The target is a flavodoxin domain-containing protein from Lactococcus lactis.

Target sequence: MRTLIAYAGKTGNTAKCARKLAIHLNQVTLVDLNAEVVNPKDFDAVIVASPVYSHKFERSVGSFLKKYQEILQTKPFAAFVTMVEYDSFTKVIKKEIAEPLRKKAVAIANFGGEVNNSTPFN

Starting nanobody, numbered sequentially along the chain: EVQLVESGGGLVQAGGSLRLSCAASGSLANVVMLGWYRQAPGKQRVVVASIIPGMALNYSNSVKGRFTISRDNAKNTVYLQMNSLKPEDTAVYYCWLLGVSLGEYWGQGTQVTVSS

Predicted complex (target, then binder):
């Protein structure tokens, strides 16, 4: 099983979280969407990871989700964010991930360091 | 604090089967990833199988088609079904879990010995 981890940020918490996930996967490709392009068609499963600033995903992650929305719905999909405005988590997810993809996602969670909150969507 | 307890290890002949269990207890954070590692004598601990709940499973090439990871959400337990066992599968097997706070939790391990 080939897994794509597509994230934004070179040196932030999101990159750190993405790398921590990748260590525990055998067949993983880790891509910084600010530095490279990637087509999720080539993978069996897709994870996106993004910081949230001003209730938005990093632009490259938002663009990736919009561009590949239909392909992503055909694959196991998870989204992880790093954000400090914990009460806004559900609102941001509903705004930034289109409903068909959001409902199919197997996991959507906040990787905020001290945050112990994962709002259920299913 | 989360505690992981493995069970189901033992001695088995080549070609045999074992099922390992990992029960999670304590104050469990939301689980992001879980899996099984193994460490053969004198070797580094390596991933055997890992899962993000609801996603497709990842297996090392040496165990594909022989090992199956699964979970029972009601019992808060993860399993490793090991079929067609080989002497090279001999190792200490560790259950492992990653929470949303990026906390990593490891079991104490269970010995699996496969005799020829």
């Amino acid at each position: 099983m080939r897994t794509l981890i597509a994230y934004a940020g070179k040196t932030g918490n999101t990159a750190k979280c993405a790398r921590k996930l990748a260590i525990h996967l055998n067949q993983v490709t880790l891509v910084d969407l600010n530095a490279e392009v990637v087509n999720p068609k080539d993978f069996d499963a897709v994870i996106v990871a993004s910081p949230v600033y001003s209730h938005k995903f990093e632009r490259s992650v938002g663009s990736f989700l919009k561009k590949y929305q239909e392909i992503l719905q055909t694959k196991p999909f998870a989204a992880f964010v790093t954000m400090v405005e914990y009460d806004s988590f559900t609102k941001v997810i509903k705004k930034e991930i289109a409903e068909p993809l959001r409902k199919k996602a197997v996991a959507i969670a906040n990787f905020g360091g001290e945050v112990n909150n994962s709002t259920p969507f299913n | 604090e989360v505690q992981l307890v493995e069970s189901g290890g033992g001695l088995v002949q080549a070609g045999g089967s074992l099922r390992l269990s990992c029960a999670a207890s304590g104050s469990l954070a939301n689980v992001v990833m879980l899996g099984w590692y193994r460490q053969a004598p004198g070797k580094q601990r390596v991933v055997v199988a890992s899962i993000i709940p609801g996603m497709a499973l990842n297996y090392s090439n040496s165990v594909k088609g022989r090992f199956t990871i699964s979970r029972d959400n009601a019992k808060n337990t993860v399993y490793l079904q090991m079929n067609s066992l080989k002497p090279e599968d001999t190792a200490v097997y560790y259950c492992w879990l990653l929470g949303v706070s990026l906390g990593e939790y490891w079991g104490q391990g269970t010995q699996v010995t496969v005799s020829s």

Every structure and outcome here is computed, with no laboratory measurement behind any verdict.

## Mutant 1

Do M to V at position 33, A to F at 56 and L to M at 57 make the nanobody stronger, weaker or no different?

Prediction: Weaker. In the incumbent, M33 in CDR1 rests against target L21, H24 and L25, while A56 and, marginally, L57 in CDR2 meet target M1. The mutant has no reliable pose. Valine may lack methionine's reach, but no replacement is tested alone.

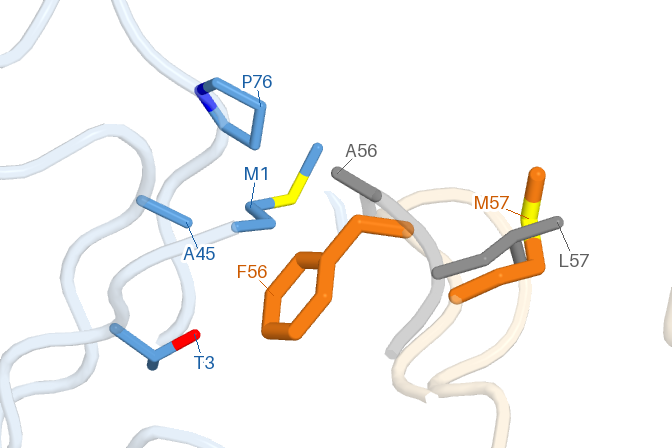
Replacements at 56 and 57 near target M1, T3, A45 and P76, with old side chains gray, new ones orange and target residues blue. Here and below, any dashes link polar atoms that lie close in one sampled model; a bond that most other predictions lack is treated as absent in the text.

## Mutant 2

Should V to M at position 32 and A to L at 56 go into affinity maturation?

Prediction: No; they seem to undermine binding. V32 in CDR1 lies against the target's aromatic F80 and F111, and A56 against target M1. Both side chains grow and the model cannot place the mutant confidently, so crowding at either site is possible.

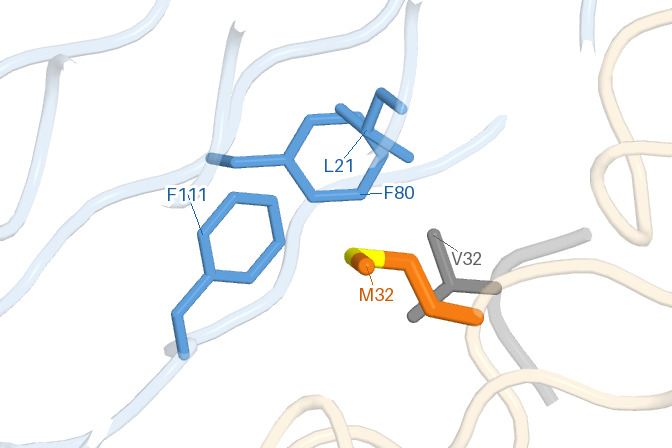
V to M at position 32, beside target L21, F80 and F111.

## Mutant 3

Could L to Y at position 57 and L to F at 102 tighten the hold?

Prediction: No, a looser hold. L57 only grazes the target, but L102 in CDR3 contacts target C17, K20 and F111, and its backbone hydrogen-bonds to that lysine. No dependable pose remains. A rigid ring may fit poorly at 102, though the tyrosine could also be responsible.

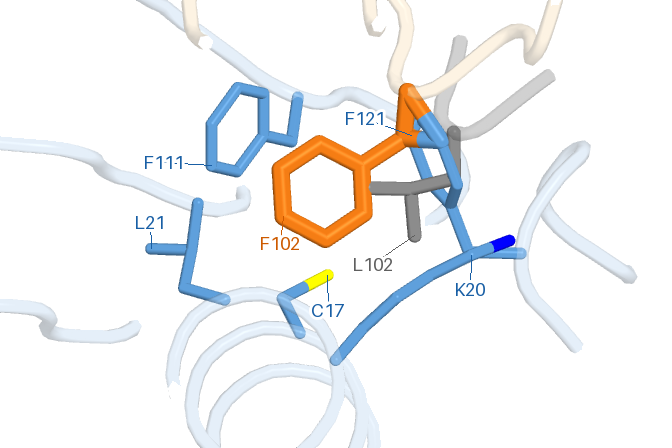
L to F at position 102, near target C17, K20 and F111.

## Mutant 4

Is V to A at position 32 a gain, a loss or neutral for binding?

Prediction: A loss, with the binding mode left uncertain. Alanine removes valine's two methyl branches, which probably supply the nonpolar contact with target F80 and F111.

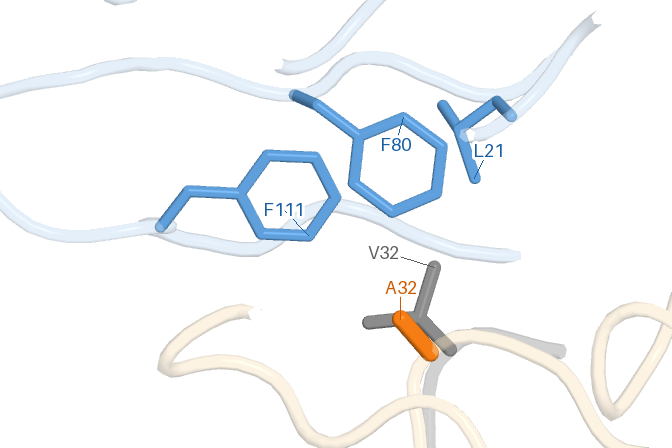
V to A at position 32, beside target L21, F80 and F111.

## Mutant 5

Does G to F at position 54 belong in affinity maturation?

Prediction: No; binding seems to suffer. G54 in CDR2 just brushes target V106, and the mutant finds no convincing pose. The ring may be awkward here, or this loop may need glycine's backbone freedom; the contacts do not say.

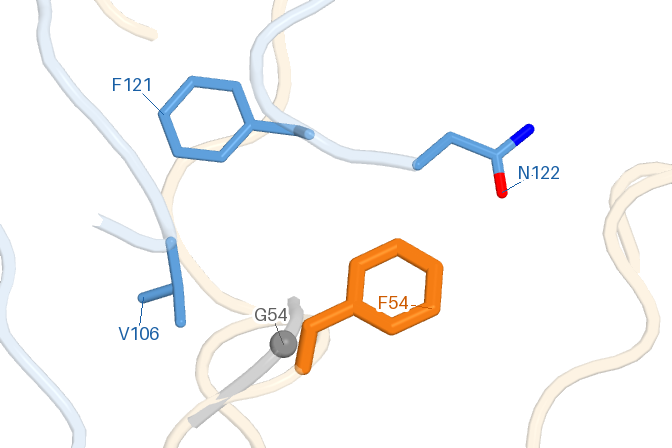
G to F at position 54, near target V106, F121 and N122.

## Mutant 6

Could L to G at position 98 give a firmer grip?

Prediction: No, a looser one. L98 in CDR3 leans on target K20, a helix residue whose long hydrocarbon stem suits a leucine. Glycine offers no side chain and may make the loop floppier, either of which could explain why the pose becomes unreliable.

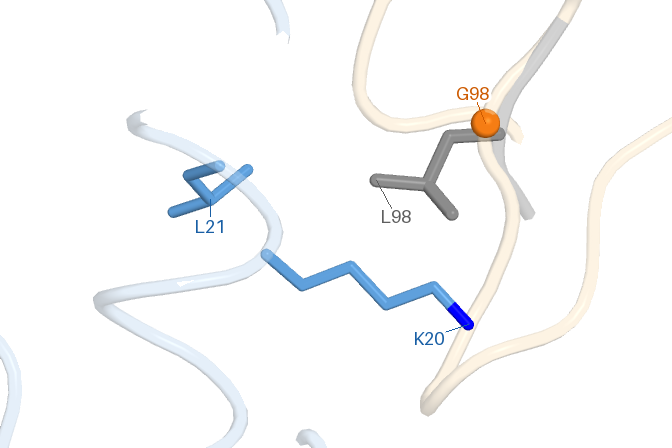
L to G at position 98, laid onto the incumbent's pose beside target K20 and L21.

## Mutant 7

With S to A at position 50 and I to W at 52, is binding stronger, weaker or unchanged?

Prediction: Weaker, with no trustworthy pose. In CDR2, S50 hydrogen-bonds to the backbone of target H24, and I52 sits against target I47 on a strand. Alanine lacks the hydroxyl and tryptophan needs much more room; either could be the cause. The starting design remains the incumbent.

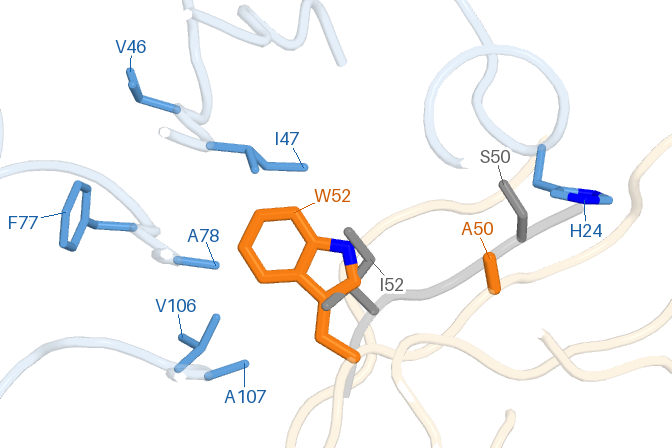
Replacements at 50 and 52, near target H24, I47 and V106.

## Mutant 8

Should A to L at position 56 and G to E at 99 go into affinity maturation?

Prediction: Yes; they seem to boost binding, and both carry forward. L56 keeps the contact with target M1 and extends to T3. Position 99 in CDR3 has no stable contact before or after, but its neighbor V100 gains a backbone hydrogen bond with target G112. Binder I52 loses target I47.

Longer reach at 56 and a less flexible CDR3 could both help. Since L56 is tolerated here, methionine at 32 becomes the likelier problem in mutant 2.

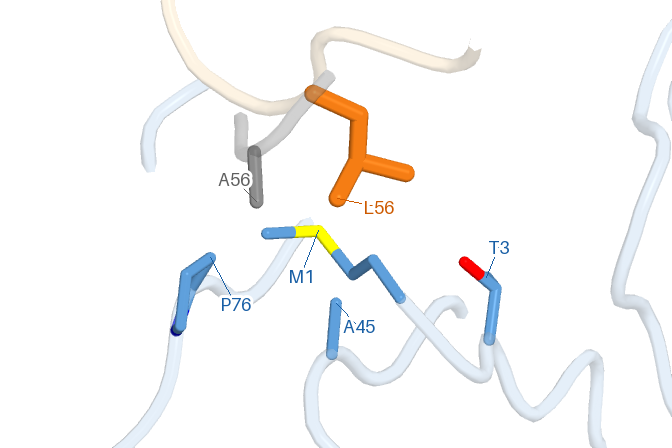
A to L at position 56, near target M1, T3, A45 and P76.

## Mutant 9

Could V to A at position 32 tighten the new incumbent's hold?

Prediction: No, the hold loosens. V32 still lies against target F80 and F111, and trimming it again leaves no credible pose. This nonpolar contact appears important in both backgrounds.

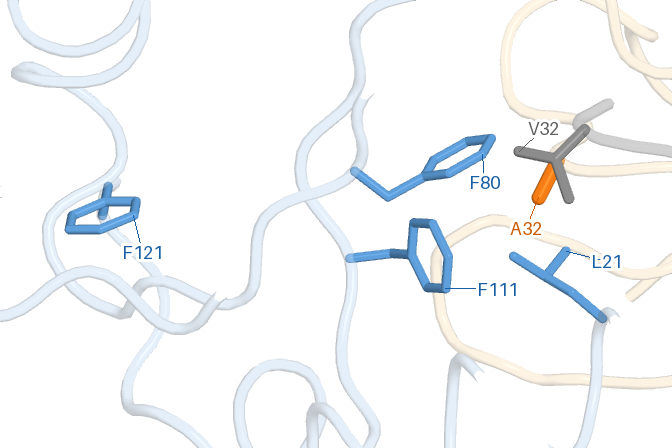
V to A at position 32, near target L21, F80, F111 and F121.

## Mutant 10

Do L to T at position 56 and V to H at 100 strengthen binding, weaken it or leave it alone?

Prediction: They weaken it. The shorter T56 keeps target M1 but loses T3. V100 has contact with target F111 and a backbone bond to G112, whereas H100 only skims target N110 and F111. Binder S60 gains a backbone hydrogen bond to target N26, apparently too little to offset putting polar groups at two nonpolar positions.

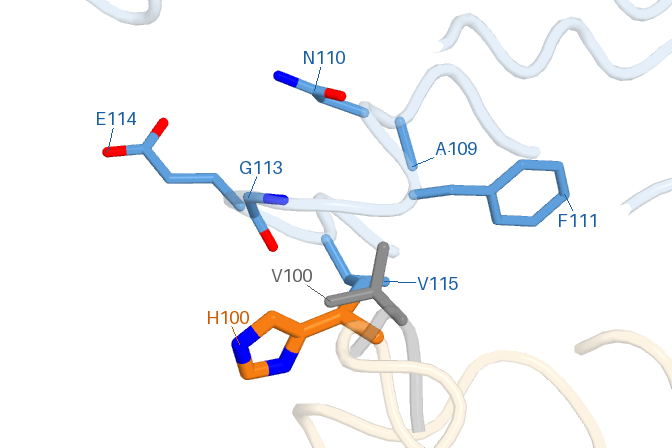
V to H at position 100, near target N110, F111 and V115.

## Mutant 11

Are Y to D at position 59 and V to L at 100 worth taking into affinity maturation?

Prediction: Yes; binding seems to improve, and this becomes the incumbent. L100 retains the backbone bond to target G112 and spreads from target F111 to A109, G113, E114 and V115. In CDR2, D59 gives up the backbone bond that Y59 makes to target N26. Binder N58 also loses that asparagine, while I52 regains target I47. Leucine's wider coverage is the plausible benefit, although it is not isolated.

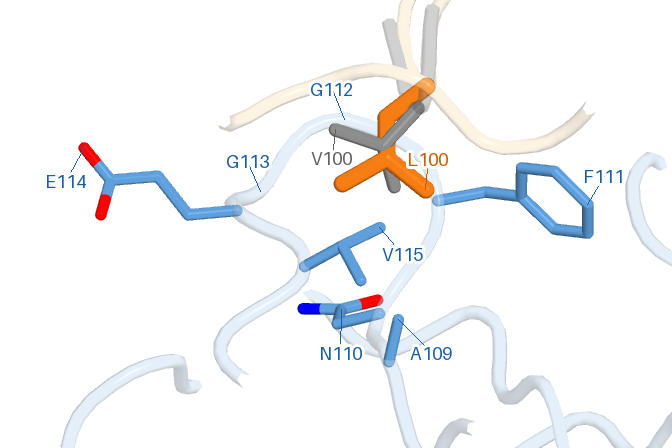
V to L at position 100, along target A109 through V115.

## Mutant 12

Could L to H at position 100 and L to I at 102 give a tighter hold?

Prediction: No, a far looser hold. H100 forfeits leucine's broad contact and the backbone bond to target G112, merely grazing target F111 and N117. I102 loses target C17 and F111 and scarcely reaches K20. Binder E104 also loses its salt bridge to target K20. Polarity at 100 and branching close to the backbone at 102 may together unseat CDR3.

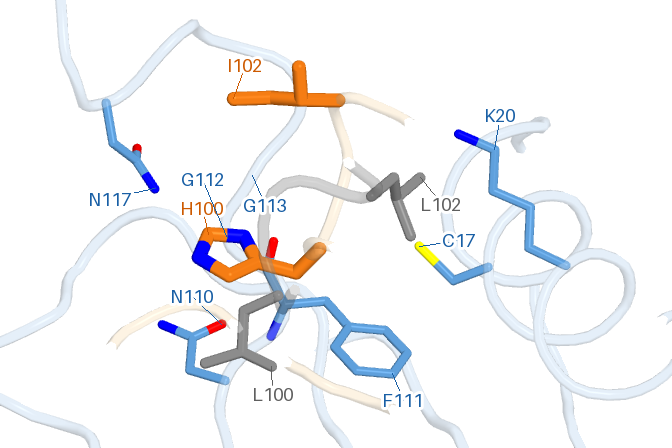
Replacements at 100 and 102, near target C17, K20, F111 and G112.

## Mutant 13

Do P to G at position 53, G to R at 54 and M to G at 55 yield a stronger binder, a weaker one or no change?

Prediction: A stronger binder, and all three carry forward. Position 53 stays marginal, near target V106 and now A107. R54 turns a faint contact into hydrogen bonds with the backbones of target A105 and V106, the latter through its own backbone. G55 surrenders methionine's packing against target P76, F77 and V106, but binder L56 gains target A45 and I47, and I52 gains target L25.

The new glycines may let CDR2 settle differently, with L56 taking over from M55. Position 54 can evidently hold a large side chain in this altered loop.

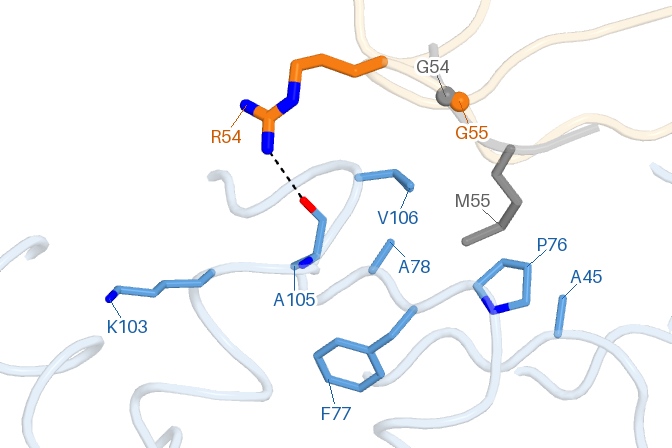
Replacements at 54 and 55, near target P76, F77, A105 and V106.

## Mutant 14

Should L to I at position 56 go into affinity maturation?

Prediction: No; it seems to impair binding. I56 keeps leucine's contacts with target A45, I47, P76 and V106 and adds F77. Binder N58 and N61 gain hydrogen bonds to the target's M1 backbone and Q27, respectively, while V32 loses target L21. These mostly added contacts do not readily explain the decline.

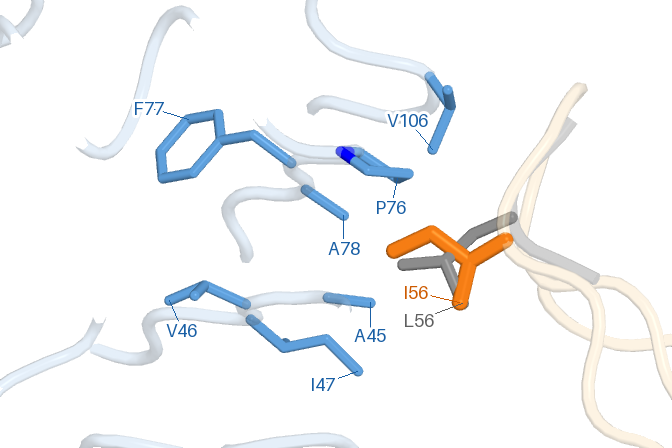
L to I at position 56, among target A45, I47, P76, F77 and V106.

## Mutant 15

Could D to Y at position 59 firm up the grip?

Prediction: Yes, a tighter hold, making this the incumbent. Both residues only brush target N26, but binder N58 now hydrogen-bonds to it, so the benefit may be indirect. The gain from restoring tyrosine also suggests that L100 drives the improvement in mutant 11.

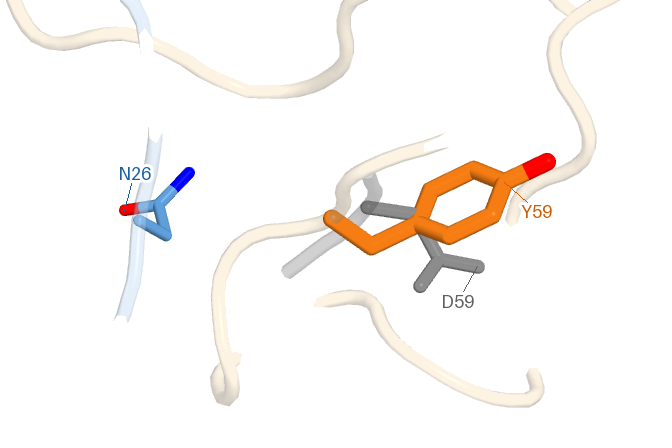
D to Y at position 59, beside target N26.

## Mutant 16

Do V to N at position 32 and I to L at 52 raise, lower or preserve affinity?

Prediction: They lower it greatly. V32 rests on target F80, but polar N32 hardly reaches F80 or A109. L52 keeps target I47 and F80 but loses L25. Binder V47, L56 and N58 lose their links to target H24, I47 and N26, respectively; L56 picks up target M1, and L102 a backbone bond to target K20. An amide probably suits this aromatic patch poorly, though L52 may share the blame.

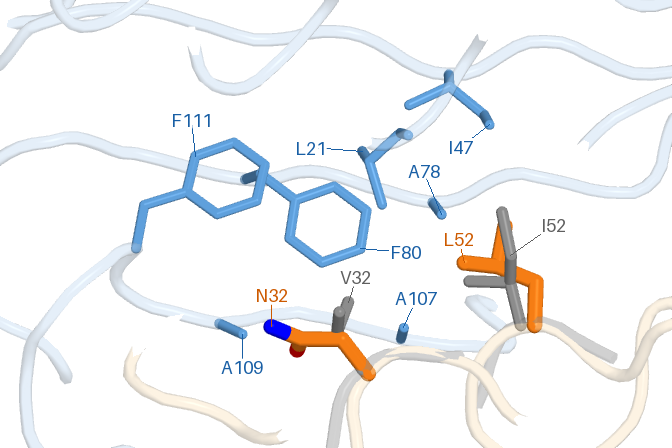
Replacements at 32 and 52, near target L21, I47, F80 and F111.

## What the target wants

Mutant 15 is the best design overall, with a confidently modelled interface and far better predicted binding than the start. It carries G53, R54, G55, L56, E99 and L100.

Final sequence: EVQLVESGGGLVQAGGSLRLSCAASGSLANVVMLGWYRQAPGKQRVVVASIIGRGLLNYSNSVKGRFTISRDNAKNTVYLQMNSLKPEDTAVYYCWLLELSLGEYWGQGTQVTVSS

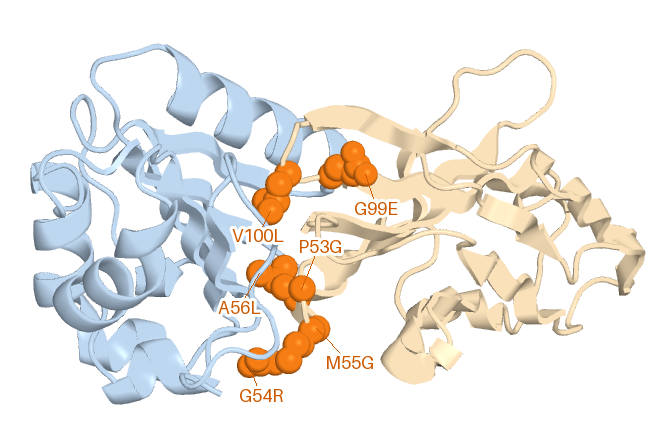
The final complex, with the target pale blue, the binder pale orange and side chains that differ from the start as orange spheres.

The predictions favor well-fitted aliphatic side chains on the target's nonpolar patches: binder V32 on target F80, I52 on L25, I47 and F80, and L56 on A45, I47, P76 and V106. In CDR3 they favor leucines, with binder L98 on target K20, L100 on A109 and F111, and L102 on C17, K20 and F111.

Around the target's helix, the model retains binder M33 against target L21, H24 and L25, Y37 and S50 hydrogen-bonded to H24, V47 and W96 against that same histidine, and E104 paired with K20. In CDR2 it favors R54 between glycines, bonding to the target backbone, and tyrosine over aspartate at 59, beside N58 and its bonds to target N26.

The predictions argue against alanine at 32, glycine at 98, isoleucine at 56 and, in the original loop, phenylalanine at 54. Polar replacements at 32, 56 and 100, methionine at 32, and departures from I52 or L102 also look unfavorable, though each is tested only alongside other changes.